Redesigning a minibinder against the Mucispirillum ribonuclease P protein

The target is the protein component of ribonuclease P from Mucispirillum, part of the enzyme that trims the 5′ leader from precursor tRNAs. Its binding site stretches from a greasy N-terminal helix, across a second helix bearing aromatic side chains, to a set of strands bordered by positive charges.

Target sequence: MLLKEDVQKVVNALQFKPESFPRSNHVCKSKEFTLIYTGKRVSGSMFIVYYNILGSAGKAGFTVSKKVSKSSVERNKLKRRLREIYRRNKSKLPANISVIIRALPKAAGADFNEIKREILSLFNTIASKEHSNNAGKVL

Starting binder, 65 residues: DEEELGFASDEAAELDFMLGQALRIMQRYGVEIDYEGANAAQIRWLYREMMKLDEKRKREEAAAQ

Co-folded model of the target and the binder:
Amino acid sequence: MLLKEDVQKVVNALQFKPESFPRSNHVCKSKEFTLIYTGKRVSGSMFIVYYNILGSAGKAGFTVSKKVSKSSVERNKLKRRLREIYRRNKSKLPANISVIIRALPKAAGADFNEIKREILSLFNTIASKEHSNNAGKVL
Amino acid sequence: DEEELGFASDEAAELDFMLGQALRIMQRYGVEIDYEGANAAQIRWLYREMMKLDEKRKREEAAAQ
């Protein structure tokens, strides 16, 4: 109760900030990103996987912040590795599940096999949780 | 491509993440916002304020145990 009022106060203040309108809109156009980020998540030491159902086919996004590495070359290398792992293993996910895979600081300097092991473990956790939900239906 | 979510840039990807995390915290309390017109400064401010409130909540819960 008390925290809801604090949250509402912040939201109300946002509507009255002098620099808020009319500004160019840089980021708020994709409901797909917000639906995934506000959905479910599974976490390991190096990565978080946010996931949700967006429609008929699964999609994937890959993010690596500057807090993981200040080198754009290293961030892009990590994103390419994540994309390869996803592409080869997406059949392990339920068909309609879309994901955003976000690297945490501990992913810096991890080798390919360590990255692959954690991502596959997180995918298996997602599959197990979503399969268990469906398996209870008949009873 | 229908199979990959494209971010316009690393900065845009971080802003999308910040918005998403703020919305997750707000959902916990049943608070909604029309974020369609929000600019980068509004998103960063909202994110920081929501993280402050959520951190305060976590400390209070830990102290109550």
């Amino acid at each position: 109760m008390l925290l809801k009022e604090d949250v509402q106060k912040v939201v109300n203040a946002l509507q009255f900030k002098p620099e808020s309108f009319p500004r160019s809109n840089h980021v708020c156009k994709s409901k797909e990103f917000t639906l995934i980020y506000t959905g479910k998540r599974v976490s390991g030491s190096m990565f978080i996987v946010y996931y949700n159902i967006l429609g008929s086919a699964g999609k994937a996004g890959f993010t690596v912040s500057k807090k993981v590495s200040k080198s754009s070359v290293e961030r892009n290398k990590l994103k390419r590795r994540l994309r390869e792992i996803y592409r080869r293993n997406k059949s392990k996910l339920p068909a309609n599940i879309s994901v955003i895979i976000r690297a945490l600081p501990k992913a810096a300097g991890a080798d390919f096999n360590e990255i692959k092991r954690e991502i596959l473990s997180l995918f298996n956790t997602i599959a197990s949780k979503e399969h268990s939900n469906n398996a209870g239906k008949v009873l | 491509d229908e199979e990959e979510l494209g971010f316009a840039s690393d900065e845009a990807a971080e802003l999308d993440f910040m918005l998403g995390q703020a919305l997750r915290i707000m959902q916990r309390y049943g608070v909604e916002i029309d974020y369609e017109g929000a600019n980068a400064a509004q998103i960063r401010w909202l994110y920081r304020e929501m993280m402050k409130l959520d951190e305060k909540r976590k400390r209070e819960e830990a102290a109550a145990q």

All structures and changes in binding described here are computational predictions, not experimental observations.

The starting binder lays its acidic N-terminal loop along the target strand containing A60. Its first helix crosses target F33, T34, Y37 and T38, while the following loop and second helix cover target V7, V10, V11 and L14. Each candidate is built on the current lead, the best design so far, which at first is the starting binder. Substitutions always refer to binder positions.

1. For the binder carrying R24Q/V31F, predicted association is strongly disfavored relative to the current lead. Binder R24 hydrogen-bonds to the backbone of target Y37 and G39, and binder V31 sits against target K4, V7, Q8 and V11. Glutamine may lack the reach and phenylalanine may be too bulky, but the candidate has no reliable placement in which to check either idea.

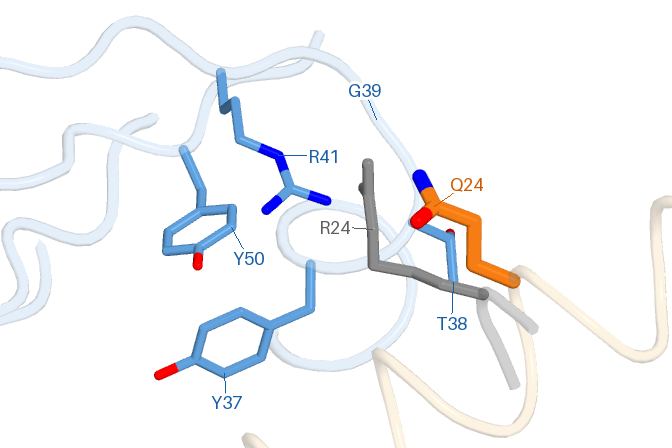
R24Q is shown near target Y37, T38, G39, R41 and Y50, with the old side chain gray, the new one orange and target residues blue. Dashes in these pictures mark polar contacts in a single prediction; the discussion ignores those that don't recur across predictions.

2. F17L/E49F is classed by prediction as strongly affinity-reducing. In the first helix, binder F17 rests on target Y37, Y50 and R102, neighbors that suit an aromatic ring. In the second, binder E49 touches target V10. Losing the ring is a plausible cost, although the new contacts are uncertain and either substitution could be responsible.

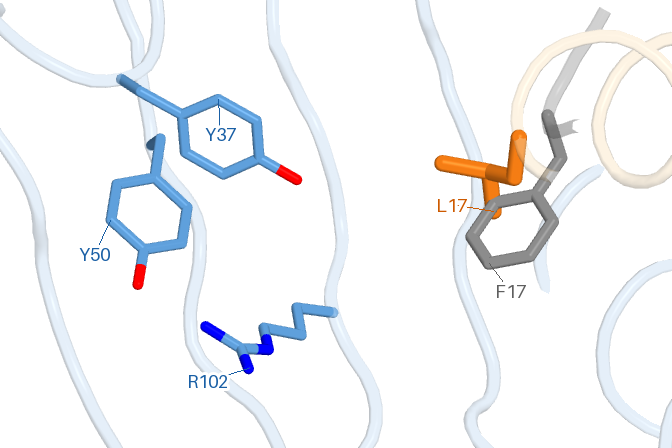
F17L is shown with target Y37, Y50 and R102.

3. With L23K/E36M, the binder is expected to bind much less tightly. Binder L23 covers target T34 and T38, whereas binder E36, in the connecting loop, only grazes target K29. No dependable complex emerges, but placing a charge where leucine covers the threonines seems the likelier problem.

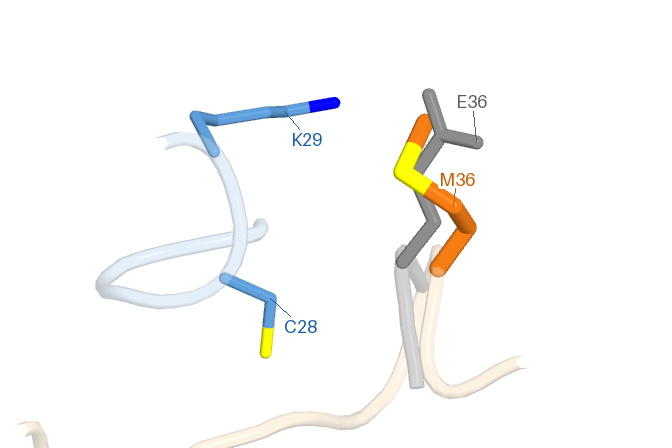
E36M is shown near target C28 and K29, with the candidate overlaid on the earlier design's pose.

4. Engineered into the current lead, D10Q/A13Q is predicted to loosen binding greatly. Binder D10 forms salt bridges with target R75 and K79, which neutral glutamine cannot reproduce. Binder A13 lightly touches target T63 and may have little room to grow. Both explanations are inferences, since the candidate's position is unresolved.

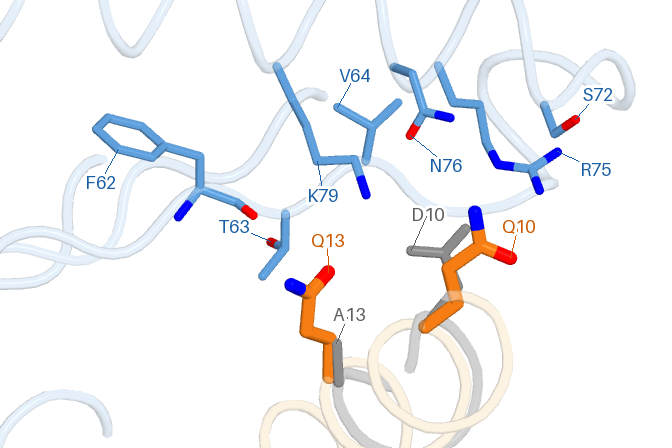
D10Q/A13Q is overlaid on the earlier design's pose, near target residues including T63, R75 and K79.

5. For E3T/L53G, modelled association is heavily disfavored, and no clear binding arrangement is found. Binder E3 pairs its backbone with target A60 and its charge with target K90, while binder L53 leans on target D6 and V7. Threonine removes the charge, and glycine removes the packing side chain and may weaken the second helix.

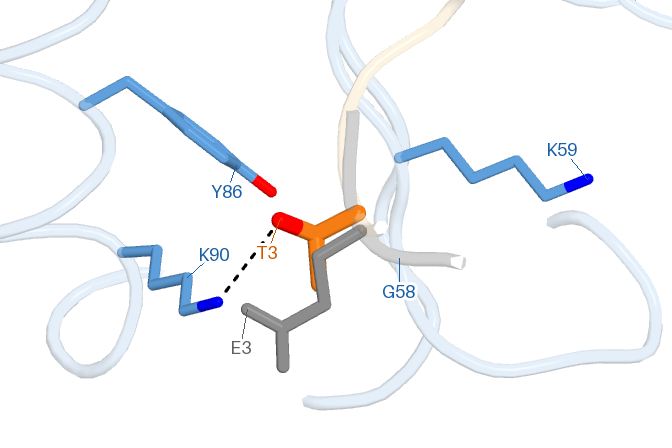
E3T is shown with target G58, K59, Y86 and K90.

6. E3D/Y29F is predicted to be affinity-enhancing and becomes the current lead. Binder D3 keeps the backbone bond to target A60 and the salt bridge to K90. Binder F29, at the end of the first helix, still meets target K4 and V7 and adds L2, so dropping the hydroxyl may suit this greasy patch. Elsewhere, binder M26 gains target V7, while binder E14 and Q21 lose their packing against target S65 and Y50, respectively.

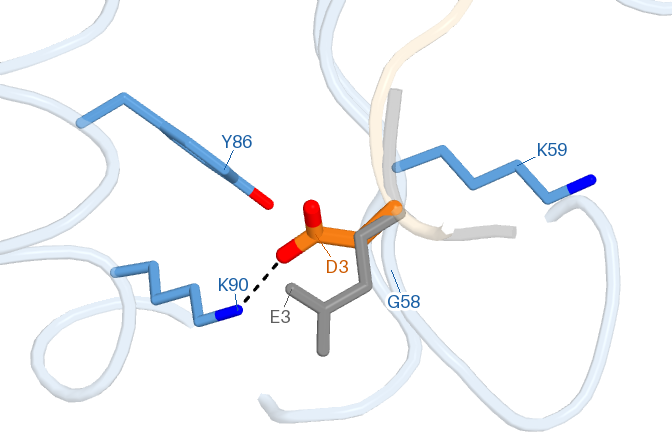
E3D is shown with target G58, K59, Y86 and K90.

7. With E4L/E36K, the binder is expected to bind about as tightly, and the current lead stays. Binder L4 retains packing against target F62 and R83 but gives up the salt bridge to R83. A new bridge from binder D1 to target R87 may compensate. Binder position 36 makes no lasting contact with either charge.

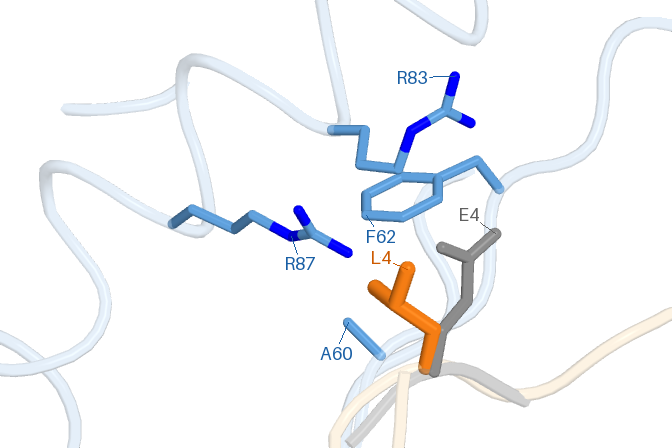
E4L is shown with target A60, F62, R83 and R87.

8. Introducing D3E/M26L is predicted to loosen binding. Either acid at binder position 3 makes the same bonds to target A60 and K90. Binder M26, however, lies against target V7 and V11, which the shorter, branched leucine hardly reaches. That may explain the decline, along with a lost salt bridge from binder E11 to target K66.

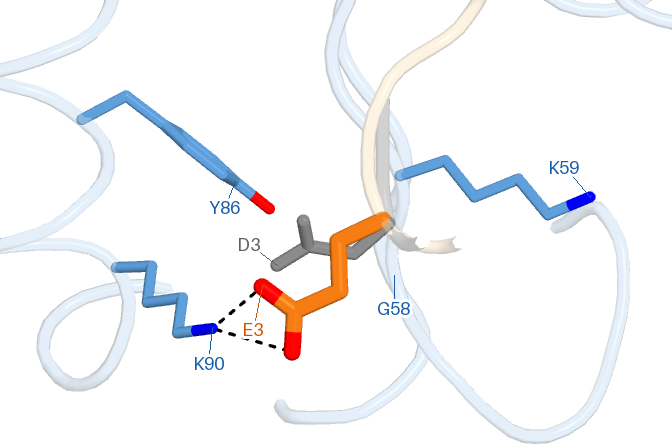
D3E is shown with target G58, K59, Y86 and K90.

9. For the binder carrying R24H/E32L, computed association is strongly disfavored. Binder E32 only brushes target V11, whereas binder R24 bonds to the target backbone and lies along target Y37, T38, R41 and Y50. Histidine probably cannot span the same distance, though this complex is too uncertain to show its contacts.

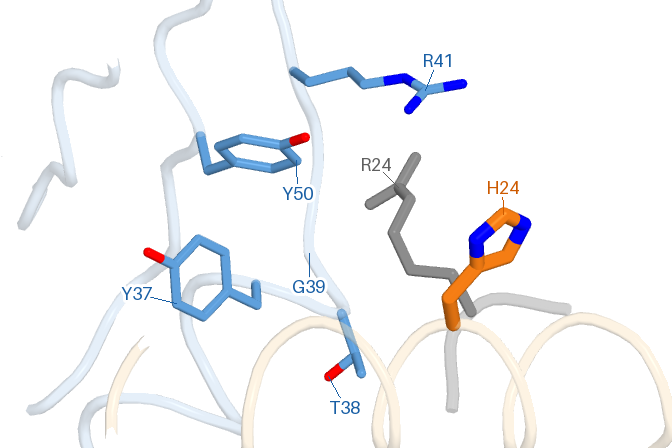
R24H is overlaid on the earlier design's pose beside target Y37, T38, G39, R41 and Y50.

10. The prediction classes E2Q/L46E as strongly affinity-reducing. Binder E2 makes only marginal contact with target K59, as does binder L46 with target V10 and L14. These contacts do not explain so large a loss, and the candidate cannot be placed reliably. A charge at position 46 might disturb the nonpolar face of the binder's second helix.

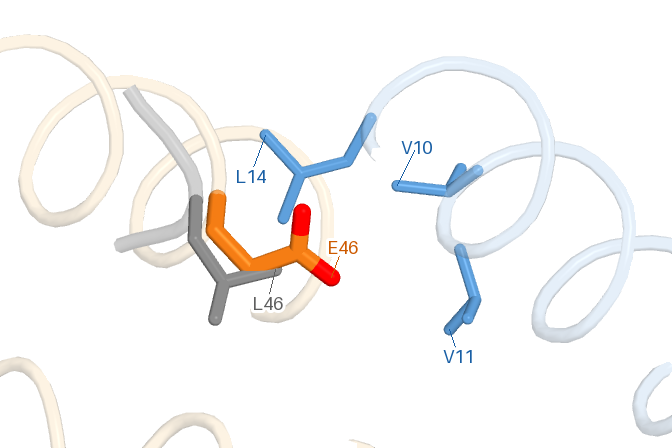
L46E is shown with target V10, V11 and L14.

11. With L15K/R57Q, the binder is expected to bind far less tightly. Binder L15 contacts target V27, and binder R57, late in the second helix, contacts target L2. Lysine is a poor partner for valine, and glutamine offers a shorter packing surface than arginine. Either could matter, but the new geometry is undetermined.

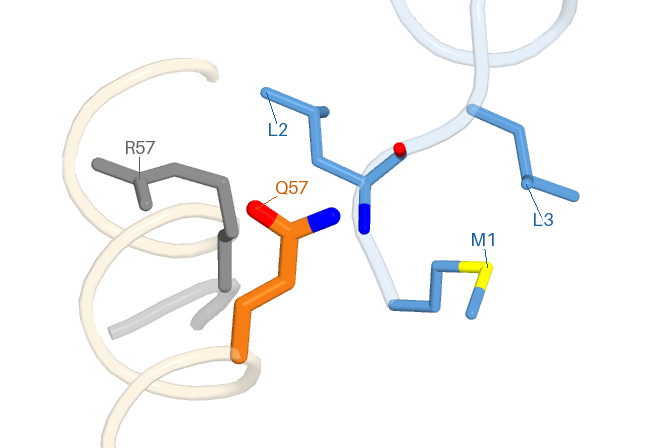
R57Q is overlaid on the earlier design's pose near target M1, L2 and L3.

12. Built into the current lead, D16M/L53I is predicted to tighten binding, and both substitutions carry forward. Binder D16 held a carboxylate against target F33, while methionine offers that ring a flexible nonpolar partner and also reaches target S30. Binder I53 keeps target D6 and V7 and trades L2 for L3, which binder K56 now touches too. These gains apparently outweigh lost contacts between binder F7 and target G61 and between binder W45 and target A13.

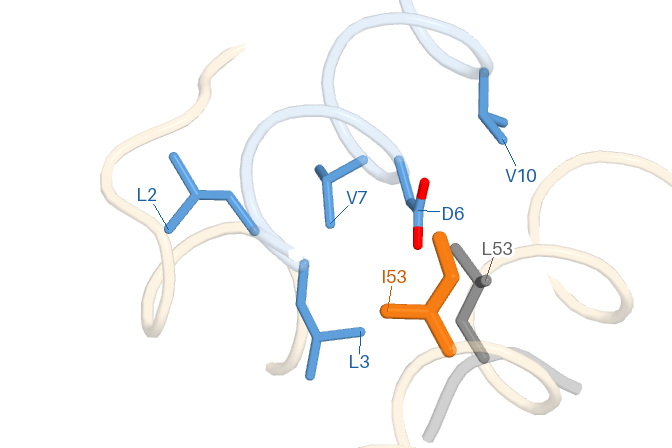
L53I is shown with target L2, L3, D6, V7 and V10.

13. For R24K/I53V, predicted association is disfavored relative to the current lead. Binder K24 hydrogen-bonds to the backbone of target T38 and G39 but loses arginine's packing against target Y37, R41 and Y50. The smaller binder V53 keeps target V7 and lets go of L3 and D6. The hydrogen bond from binder Q21 to target Y50 also disappears. Both substitutions conserve chemical character, which suggests that size and shape matter too.

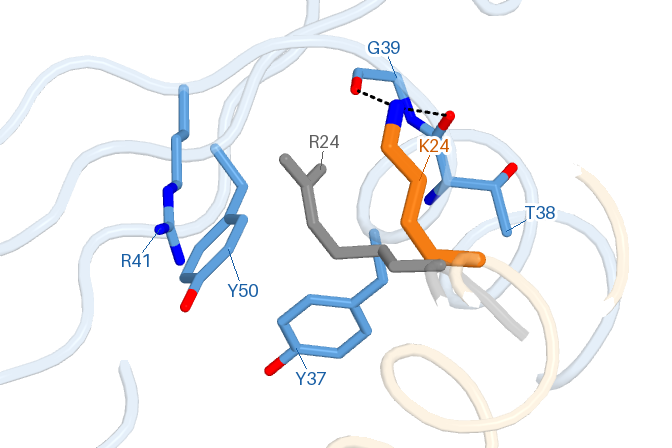
R24K is shown with target Y37, T38, G39, R41 and Y50.

14. G20L/F29I is modelled as strongly affinity-reducing, with no trustworthy bound structure. Binder G20 sits just within reach of target Y37 and T38, so leucine could wedge the helices apart. Binder F29 spreads over target L3, K4 and V7, a surface that isoleucine may cover less well.

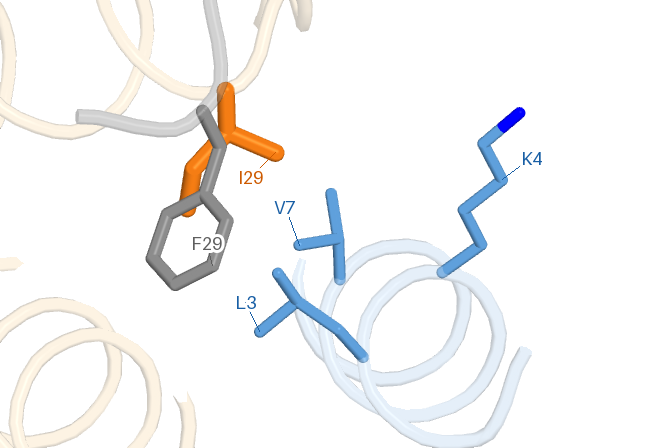
F29I is shown with target L3, K4 and V7.

15. With A12H/A38F, the binder is expected to bind more tightly, and this candidate becomes the current lead. Binder A12 had no steady partner, but H12 reaches target F33. In the connecting loop, binder A38 only skimmed target N25, H26 and V27, whereas F38 packs against target L14 and forms a backbone-to-backbone hydrogen bond with V27. Binder L5 also gains target I36, G61 and I100, although binder M26 loses target V11. The larger side chains seem to fill unused space, but their contributions cannot be separated.

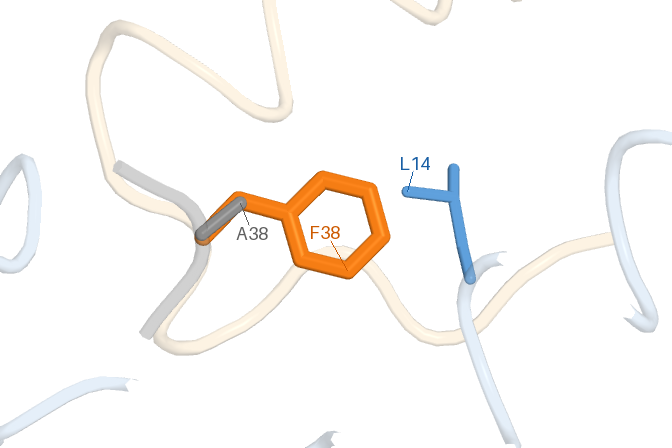
A38F is shown with target L14.

16. Adding M16F/F29A is predicted to loosen binding. Binder F16 retains methionine's contacts with target V27 and F33 but misses S30, and binder A29 retains target L3 and V7 but misses K4. Despite some new packing elsewhere, binder L5 loses target I36, G61 and I100. A rigid ring at position 16 may fit less well than methionine, or the ring at 29 may be missed.

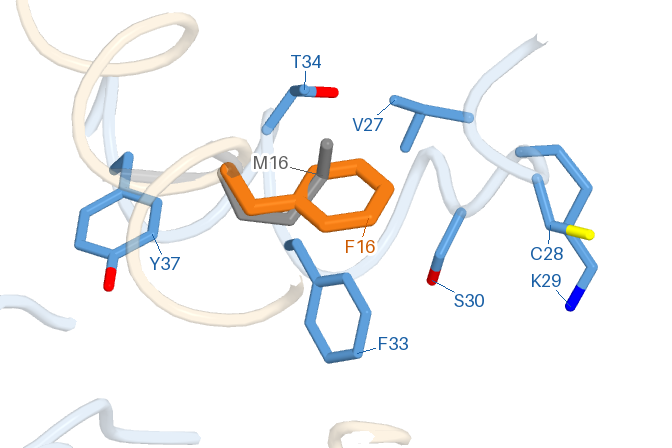
M16F is shown among target residues including V27, S30, F33 and Y37.

17. For the binder carrying R24N/I53F, modelled association is disfavored. Binder N24 keeps a backbone hydrogen bond to target Y37 and packing against T38, but no longer reaches G39, R41 or Y50. Binder F53 picks up target L2 and V10 while losing L3, and binder L5 slips away from target I36 and I100. The added contacts apparently fail to repay these losses.

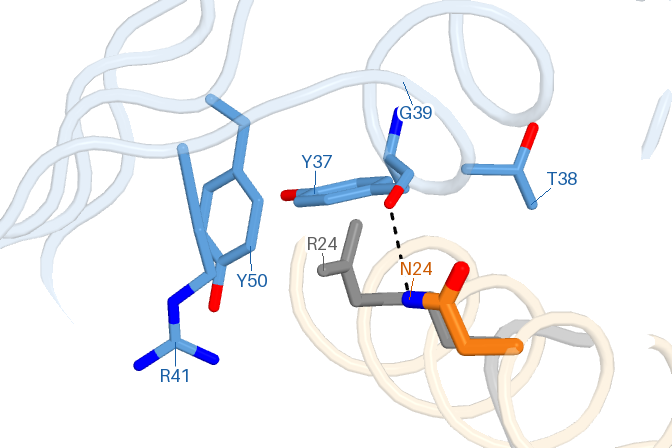
R24N is shown with target Y37, T38, G39, R41 and Y50.

18. F7V/M50F is predicted to be affinity-reducing. In the N-terminal loop, binder F7 spans target F33, G61 and T63, of which valine reaches only F33. Binder F50 meets the same target V7 and V10 as methionine did. Other binder residues gain target L2, but binder H12 loses target F33, and binder M16 and I43 lose target V27, suggesting a poorer fit in the middle of the site.

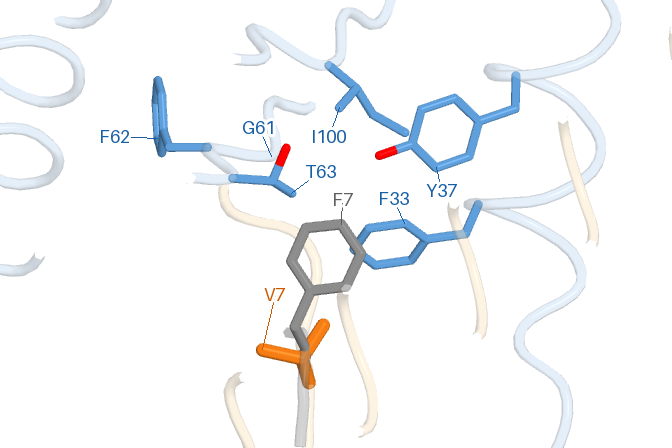
F7V is shown among target residues including F33, G61, T63 and I100.

19. With M16H/G37Y, the binder is expected to bind much less tightly. Binder H16 hydrogen-bonds to the backbone of target V27 and touches V27, C28 and F33, but loses S30. Binder Y37 packs against target H26, replacing the hydrogen bond made by glycine's backbone. Binder L5 loses target I36 and I100, and binder H12 loses target F33. The contacts only partly explain the size of the drop, and the loop may need glycine's flexibility.

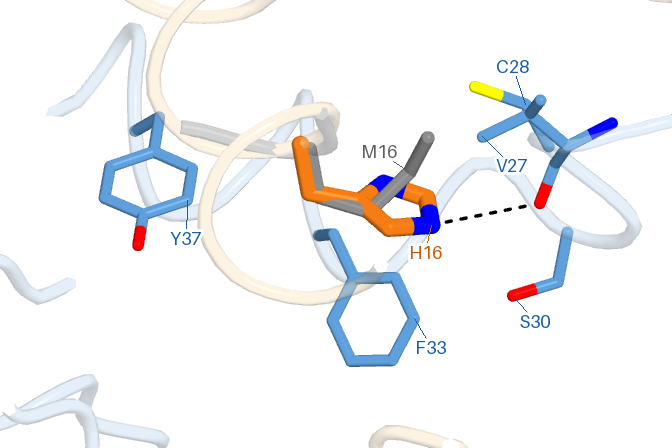
M16H is shown with target V27, C28, S30, F33 and Y37.

The best design overall is candidate 15, which carries E3D/A12H/D16M/Y29F/A38F/L53I and is predicted to bind far better than the starting binder.

Final sequence: DEDELGFASDEHAELMFMLGQALRIMQRFGVEIDYEGFNAAQIRWLYREMMKIDEKRKREEAAAQ

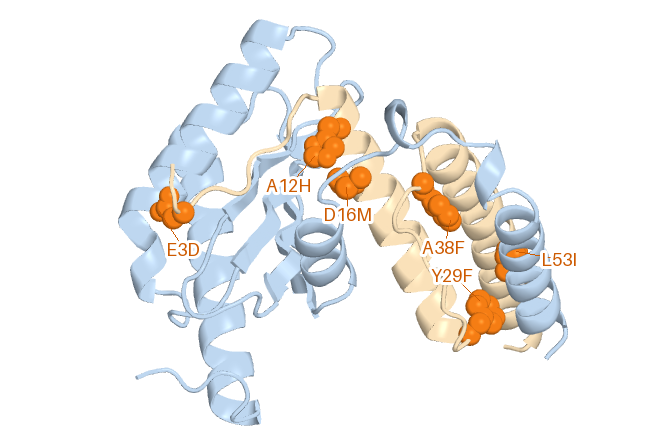
The final complex is shown with the target pale blue, the binder pale orange and the side chains that differ from the start as orange spheres.

Because substitutions come in pairs, the preferences at single positions are inferences. Along the target's strands and basic edge, the predictions favor acids at binder positions 3, 10 and 14, facing target K90, the R75 and K79 pair, and R102, respectively. Nonpolar binder L5 and F7 pack alongside. The acid at position 4 appears replaceable by leucine.

In the middle of the site, the predictions favor binder H12 and a flexible, nonpolar M16 around target F33, an aromatic binder F17 against target Y37 and R102, and binder L23 over target T34 and T38. Arginine is favored at binder position 24 despite the nearby positive charge of target R41, probably because it combines hydrogen bonds to the target backbone with broad packing. Every candidate that replaces it fares worse.

Against the target's N-terminal helix, the predictions favor a well-fitted nonpolar surface that includes binder F29, V31, F38, L46, M50 and I53. They disfavor candidates that put charges at binder positions 15, 23 or 46, shrink positions 7, 29 or 53, or replace G20 or G37 with large side chains. Added bulk looks most promising where a small side chain leaves target surface within reach, as at 12 and 38, and less so where the packing is already made, as at 31, 50 and 53.